# Designing a minibinder against the flagellar chaperone FliS

The target is FliS from Cellvibrionales, a chaperone that binds flagellin before its export.

Target sequence: MKRRGAAGAYKKISEESLVETADSHELVSLLFRELFNSLSTAEDNFKTGDLVSMRNRITKASRILTGLQGGLDFEHGGEIAGNLAELYGYCIRRLLDSNSKGNVDGVIETKRLMLPIAEAWNTIKK

The site is largely helical. It combines an acidic stretch (E20, D23, E26), a hydrophobic patch (L27, L30, L31, I64), the basic K60 and R63, and three glycines (G67, G70, G71). The binder has 91 residues and four helices.

Starting binder: MSLFERMRQYKDPEIKKEGRKIISEVQDLLSGDFSDEETRRKVEEIKRLLEKYFSGLIKKAEEDGDEEAKKEAGRQRNLLMKLIGYVFLEQ

Nothing here is measured: every structure and every effect on binding is a prediction.

## Mutant 1

Q: Is there any binding benefit from F to L at position 4, L to I at 83 and Y to N at 86?

A: Yes, a large predicted benefit, and this mutant becomes the current lead. In the binder's fourth helix, position 83 moves from target L31 to G71. N86 gives up the tyrosine's contact with target G70 but hydrogen-bonds to the backbone of T66. The binder also shifts, bringing its loop at 32–34 against target R57 and K60. Smaller side chains may permit this fit, though no replacement can be credited alone.

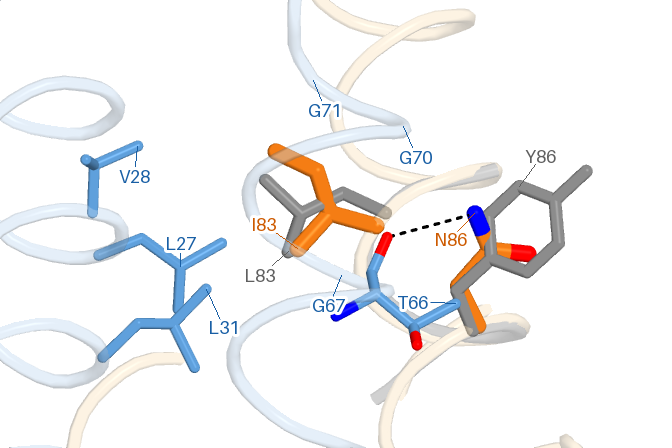
Y to N at 86 and L to I at 83 near target T66 and G71, with old side chains gray, new ones orange and target residues blue. Here and below, any dashes link polar atoms that lie close in one sampled model; the text goes by what most predictions agree on, which may be fewer bonds.

## Mutant 2

Q: How do M to Y at position 7, G to K at 19 and E to V at 72 affect affinity?

A: Predicted affinity decreases sharply. Binder Y7 and K19 both reach target D23, the lysine through a salt bridge, while V72 finds no stable partner. Elsewhere, the binder loses its links to target R57 and R63, which may outweigh those gains.

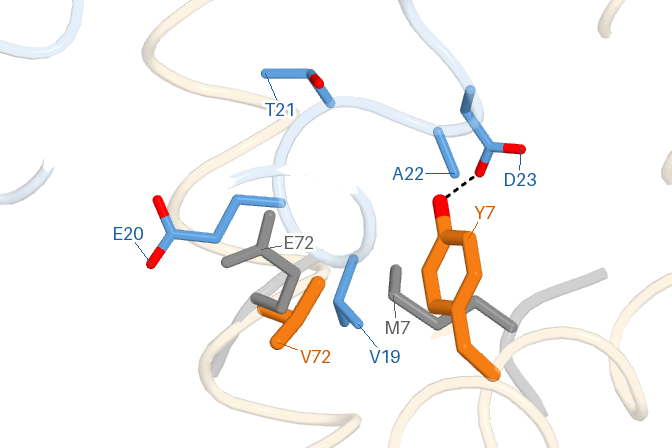
M to Y at 7 and E to V at 72, with target V19, E20 and D23.

## Mutant 3

Q: Suppose we introduce L to H at position 3, L to Y at 4 and L to Y at 30. What happens to binding?

A: Predicted binding falls steeply, and the binder cannot be placed reliably. In the current lead, binder L30 nestles against target L30, L31 and E34. Tyrosine may be too bulky there, but the two first-helix replacements could also be responsible.

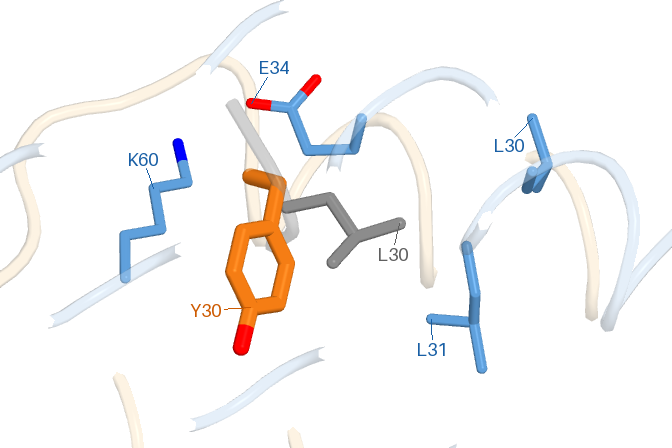
L to Y at 30, overlaid on the earlier design's pose, with target L30, L31, E34 and K60.

## Mutant 4

Q: Is binding worse or better with G to K at position 19, E to V at 72 and E to D at 90?

A: Better, by prediction, so all three are kept. Binder K19 supplies a positive charge that glycine lacked, forming a salt bridge with target D23 and a hydrogen bond to its backbone. V72 trades a faint contact with the like-charged target E20 for packing against V19, and D90 pairs with target R63. The first two replacements also appear in mutant 2, so their value seems to depend on their company.

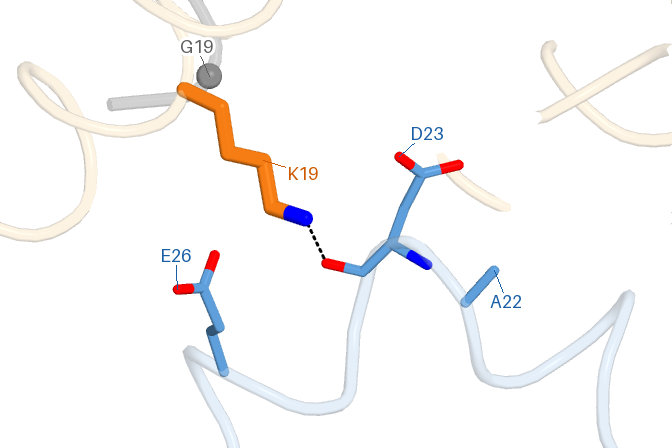
G to K at 19, with target A22, D23 and E26.

## Mutant 5

Q: Does binding gain from M to Y at position 7, S to E at 31 and N to K at 86?

A: No, the set is a large predicted liability. Binder Y7 has no lasting contact here, and E31 only grazes target K60. K86 lies across target T66 and G70 but loses asparagine's hydrogen bond. Binder K11 and K19 each lose a polar link to target D23, a plausible cost.

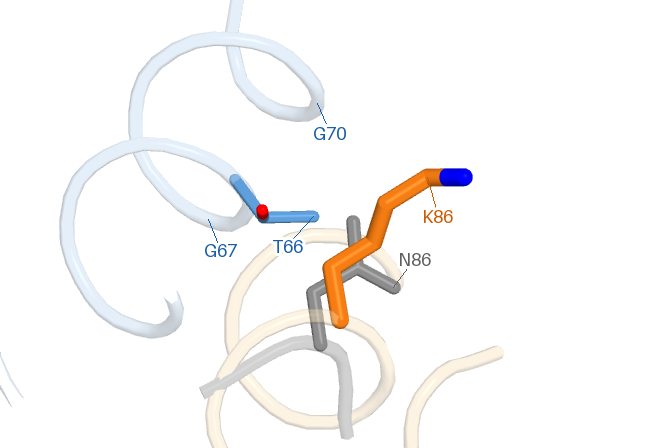
N to K at 86, with target T66, G67 and G70.

## Mutant 6

Q: What is the effect on affinity of K to M at position 11, D to E at 33 and V to A at 87?

A: Modelled affinity drops greatly. Methionine cannot keep binder K11's salt bridge with target D23, and alanine is too short to replace V87 against target L31 and I64. Either loss could matter. Position 33 has no stable contact in either form.

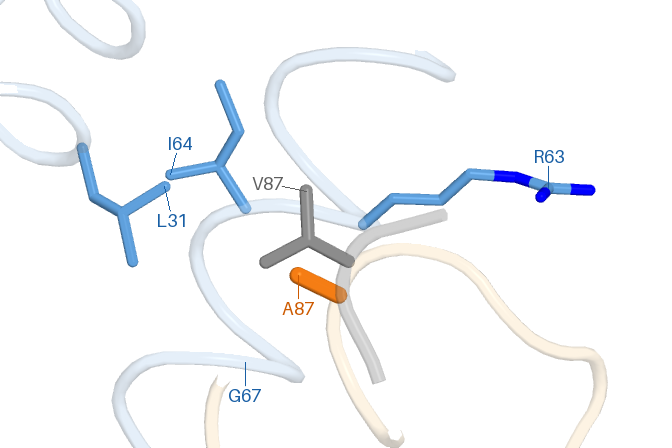
V to A at 87, with target L31, R63, I64 and G67.

## Mutant 7

Q: What happens to binding with E to K at position 25, E to R at 62 and N to K at 86?

A: It is predicted to decrease. Binder positions 25 and 62 stay clear of the target, and K86 again trades a hydrogen bond for contact with target G70. The binder shifts, gaining contacts at target K60 and R63 but losing its first helix's hold on L18 and V19. The contacts do not show which replacement causes this.

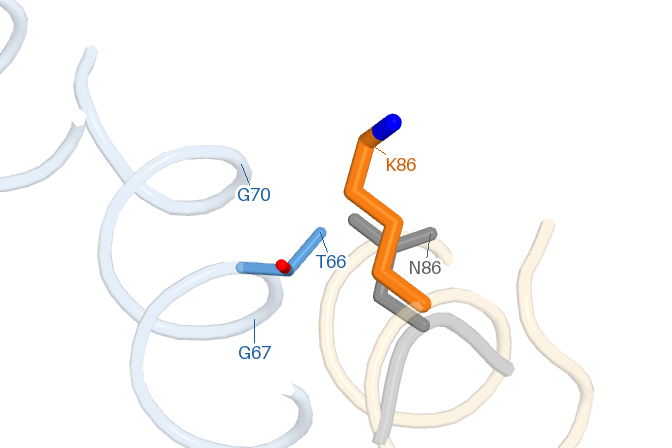
N to K at 86 beside target T66 and G70.

## Mutant 8

Q: Do K to R at position 11 and V to L at 72 make binding worse or better?

A: Worse, in the model. Binder R11 preserves the salt bridge to target D23, but the longer L72 moves from target V19 to the charged E20, probably a poorer partner. Binder I83 also loses touch with target L27.

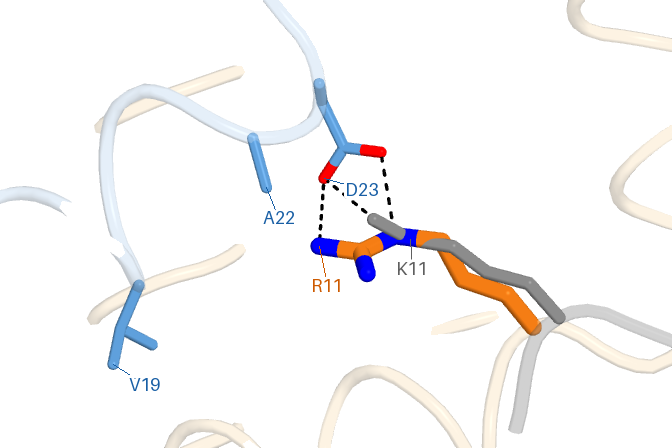
K to R at 11, with target V19, A22 and D23.

## Mutant 9

Q: Any benefit from L to I at position 3, L to M at 4 and L to H at 79?

A: None; predicted binding is much weaker. Binder I3 still meets target V19, but M4 covers only L18, where leucine covered both. H79 leaves target G71 and merely brushes E20. The more polar ring may suit that exposed backbone less well than leucine.

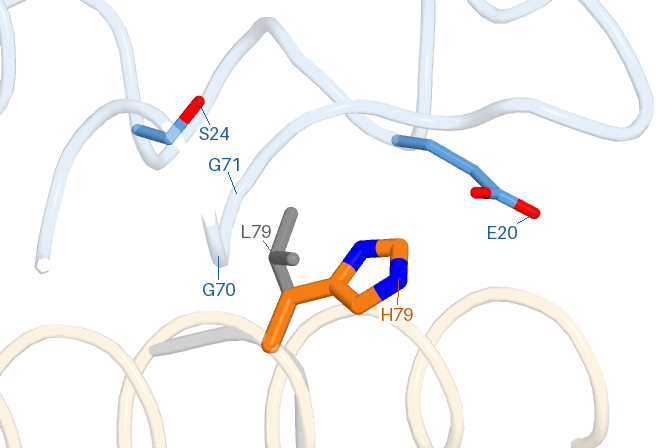
L to H at 79, with target E20, G70 and G71.

## Mutant 10

Q: How does affinity respond to L to I at position 79 and I to L at 83?

A: Computed affinity decreases substantially. Binder I79 keeps target G71 and adds D73, while L83 moves from target L27 and G71 to L31 and G67. Two binder contacts with target V19 disappear. Both replacements preserve size and hydrophobicity, so side-chain branching appears to matter.

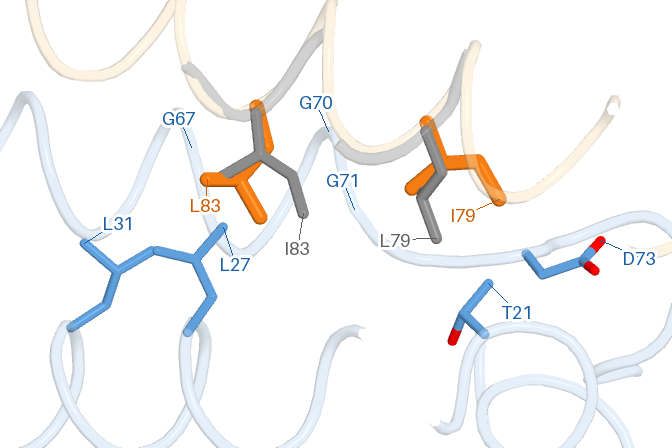
I to L at 83 and L to I at 79, with target L27, L31, G67, G71 and D73.

## Mutant 11

Q: If we introduce L to M at position 4, F to Y at 54 and L to A at 89, what happens to binding?

A: Predicted binding declines markedly. Binder Y54 hydrogen-bonds to target D23, where phenylalanine packed, and A89's backbone bonds to target R63. These gains apparently fail to offset the losses: M4 no longer reaches target L18, binder V87 leaves target I64, and binder N86 loses its bond to target T66.

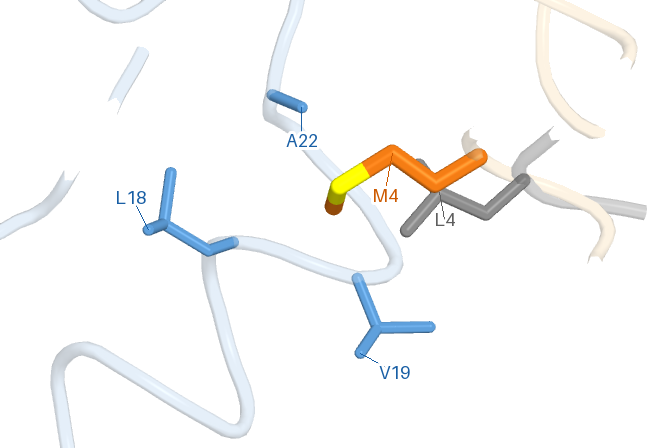
L to M at 4, with target L18, V19 and A22.

## Mutant 12

Q: Is binding worse or better with V to Q at position 26 and S to G at 31?

A: Much worse by prediction, with no dependable placement of the binder. Binder V26 rests on target L27 in the current lead, a greasy setting for a polar glutamine. S31 hardly contacts the target, but glycine could loosen the end of the binder's second helix.

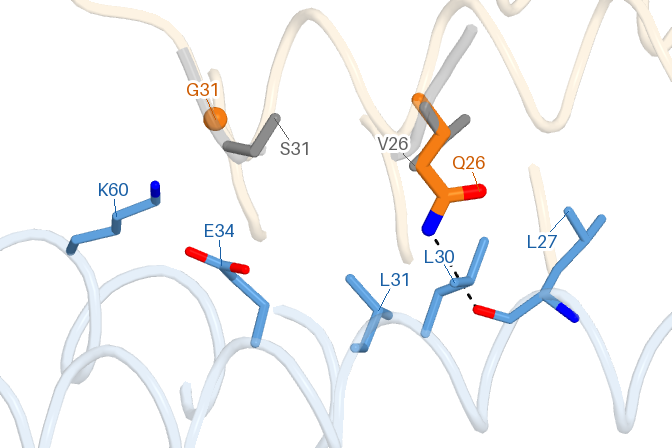
V to Q at 26 and S to G at 31, with target L27, L30 and E34.

## Mutant 13

Q: Is there a binding benefit from L to M at position 4, Q to E at 27 and I to T at 83?

A: No, a heavy penalty is predicted. Binder M4 only skims target V19, while E27 still lies against target L30. T83 hydrogen-bonds to the backbone of target G67 but gives up L27 and G71, suggesting that a polar bond is a poor substitute for this packing.

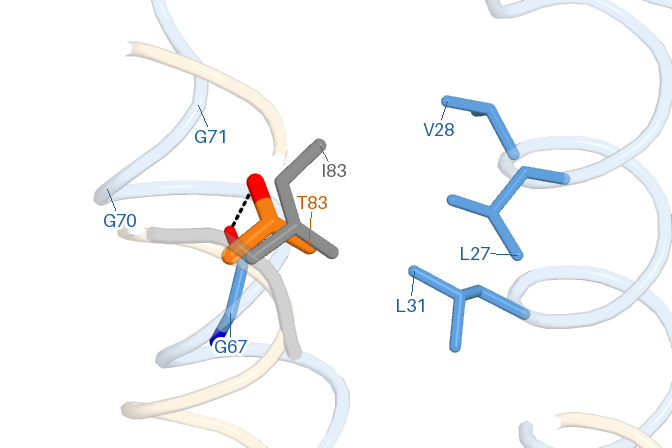
I to T at 83, with target L27, G67 and G71.

## Mutant 14

Q: How do I to L at position 23, S to A at 24 and L to M at 80 affect affinity?

A: Predicted affinity increases, making this the current lead. Binder L23 adds target L30 to its contacts with E26 and L27. The longer M80 spreads from target S24 onto D23 and L27. A24 has no target partner, though alanine favors helices. The binder's loop also regains target K60 and R63. Fuller packing is a plausible shared explanation.

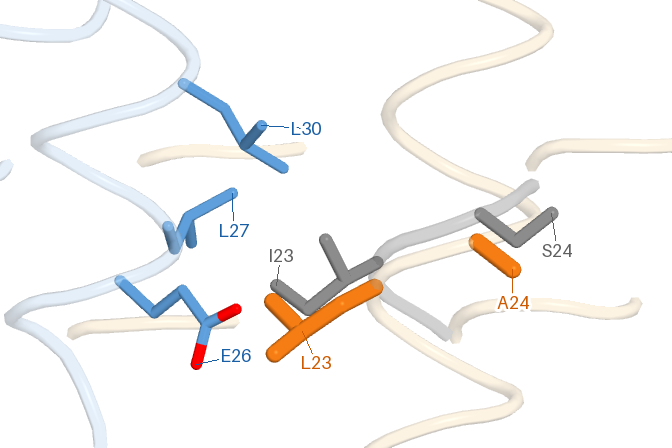
I to L at 23 and S to A at 24, with target E26, L27 and L30.

## Mutant 15

Q: What happens to binding on introducing K to E at position 11 and F to E at 88?

A: It decreases sharply in the model. Reversing the charge at binder position 11 removes the salt bridge to target D23 and may repel that acidic stretch. Position 88 loses its backbone bond to target R63, and the binder shifts, releasing target L18 and V19.

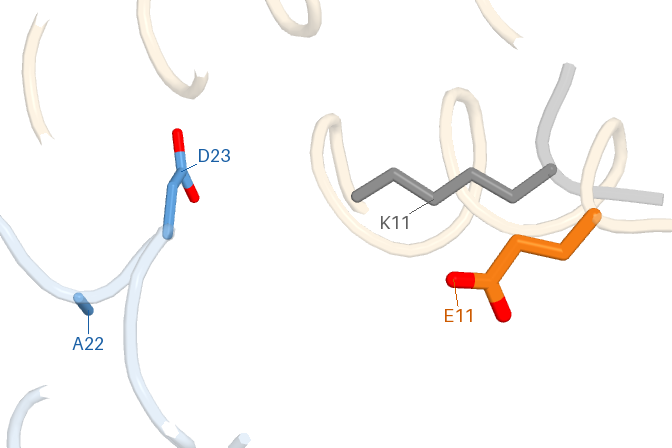
K to E at 11, with target A22 and D23.

## Mutant 16

Q: Is binding worse or better with M to Y at position 7 and N to K at 86?

A: Better, as predicted, and both join the current lead. Where methionine had no stable contact, binder Y7 packs against target A22 and D23 and hydrogen-bonds to D23. K86 exchanges hydrogen bonds with target T66 for packing across T66 and G70. Both replacements appear in the unsuccessful mutant 5, where Y7 misses the target, so the surrounding sequence probably decides their worth.

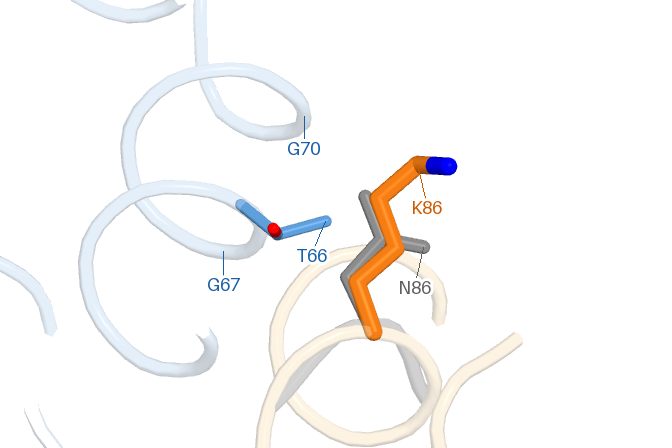
N to K at 86 alongside target T66, G67 and G70.

## Mutant 17

Q: Any binding benefit from K to Y at position 19, G to Q at 32 and D to Y at 90?

A: No clear benefit or harm is predicted, so the current lead stays. Binder Y19 loses the salt bridge to target E26 but packs against it and still bonds to D23's backbone, which may compensate. Q32 loses a backbone bond to target K60, and position 90 remains marginal.

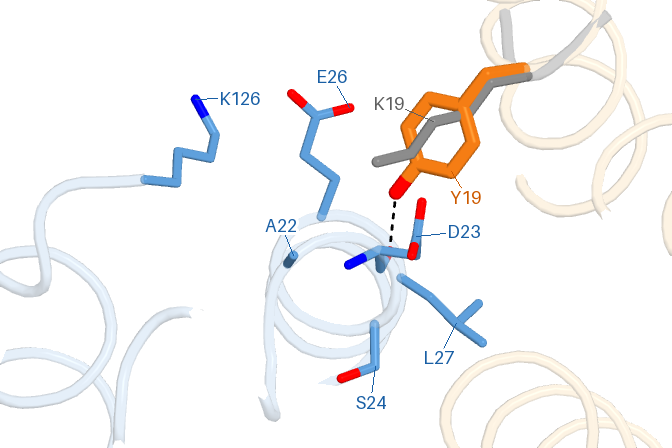
K to Y at 19, with target A22, D23 and E26.

## Mutant 18

Q: What is the effect on affinity of L to M at position 4, Y to W at 7 and L to M at 30?

A: Expected affinity decreases greatly. Binder M30 keeps leucine's contacts and adds target I64. However, W7 lacks tyrosine's hydroxyl and scarcely meets target D23, while M4 loses its hold on target L18 and V19. The weakened first-helix contact is the likelier cause.

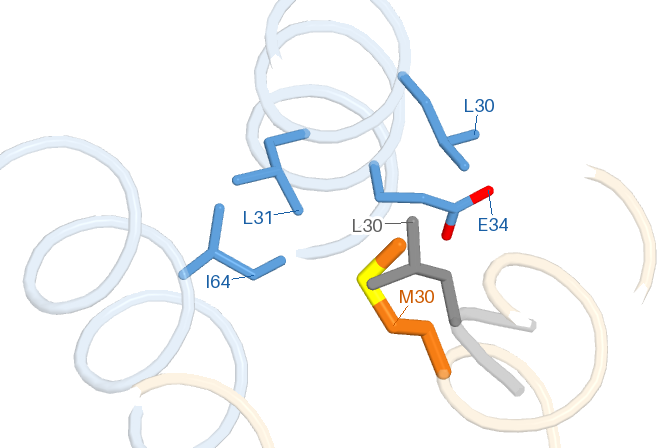
L to M at 30, with target L30, L31, E34 and I64.

## Mutant 19

Q: Suppose we introduce S to P at position 2, L to D at 23 and L to M at 79. What happens to binding?

A: Predicted binding stays about level, and the current lead is retained. Binder P2 has no target partner, and M79 covers target G71 as leucine did. D23 in the binder loses target L27 and L30, while binder D90 gains a salt bridge with target R63. The contacts do not fully explain why an acid is tolerated beside target E26.

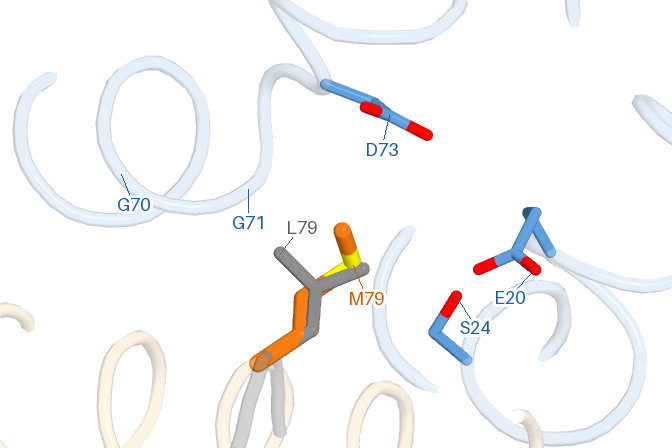
L to M at 79, with target E20, G71 and D73.

## The resulting design

The best design is mutant 16, which builds on mutants 1, 4 and 14. It is predicted to bind far better than the starting binder, with a confidently modelled interface.

Final binder: MSLLERYRQYKDPEIKKEKRKILAEVQDLLSGDFSDEETRRKVEEIKRLLEKYFSGLIKKAEEDGDEEAKKVAGRQRNLMMKIIGKVFLDQ

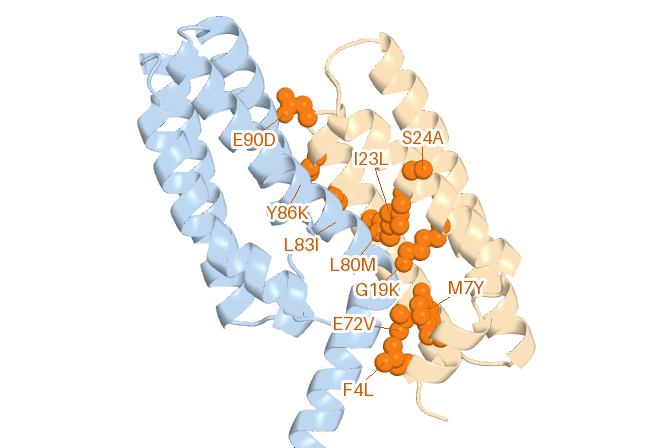
The final complex, with the target pale blue, the binder pale orange and side chains that differ from the start as orange spheres.

## What this target wants from a binder

The predictions favor positive charges and hydrogen-bond donors around target D23 and E26, supplied by binder Y7, K11, K19 and Y53. They favor aliphatic side chains on two hydrophobic areas: binder L3, L4 and V72 at target L18 and V19, and binder V26, L30, M80, I83 and V87 across target L27 to L31 and I64. Binder L79, I83 and K86 cover the target's glycines, while backbone bonds secure target K60 and R63. Binder positions 19, 23 and 90 appear more tolerant.

The predictions discourage losing the positive charge at binder position 11, methionine at 4, tyrosine at 30, polar residues at 26 or 83, and alanine at 87. Each is seen only alongside other replacements, so these warnings are inferences, and a replacement that fares poorly in one setting may still belong to a better design in another.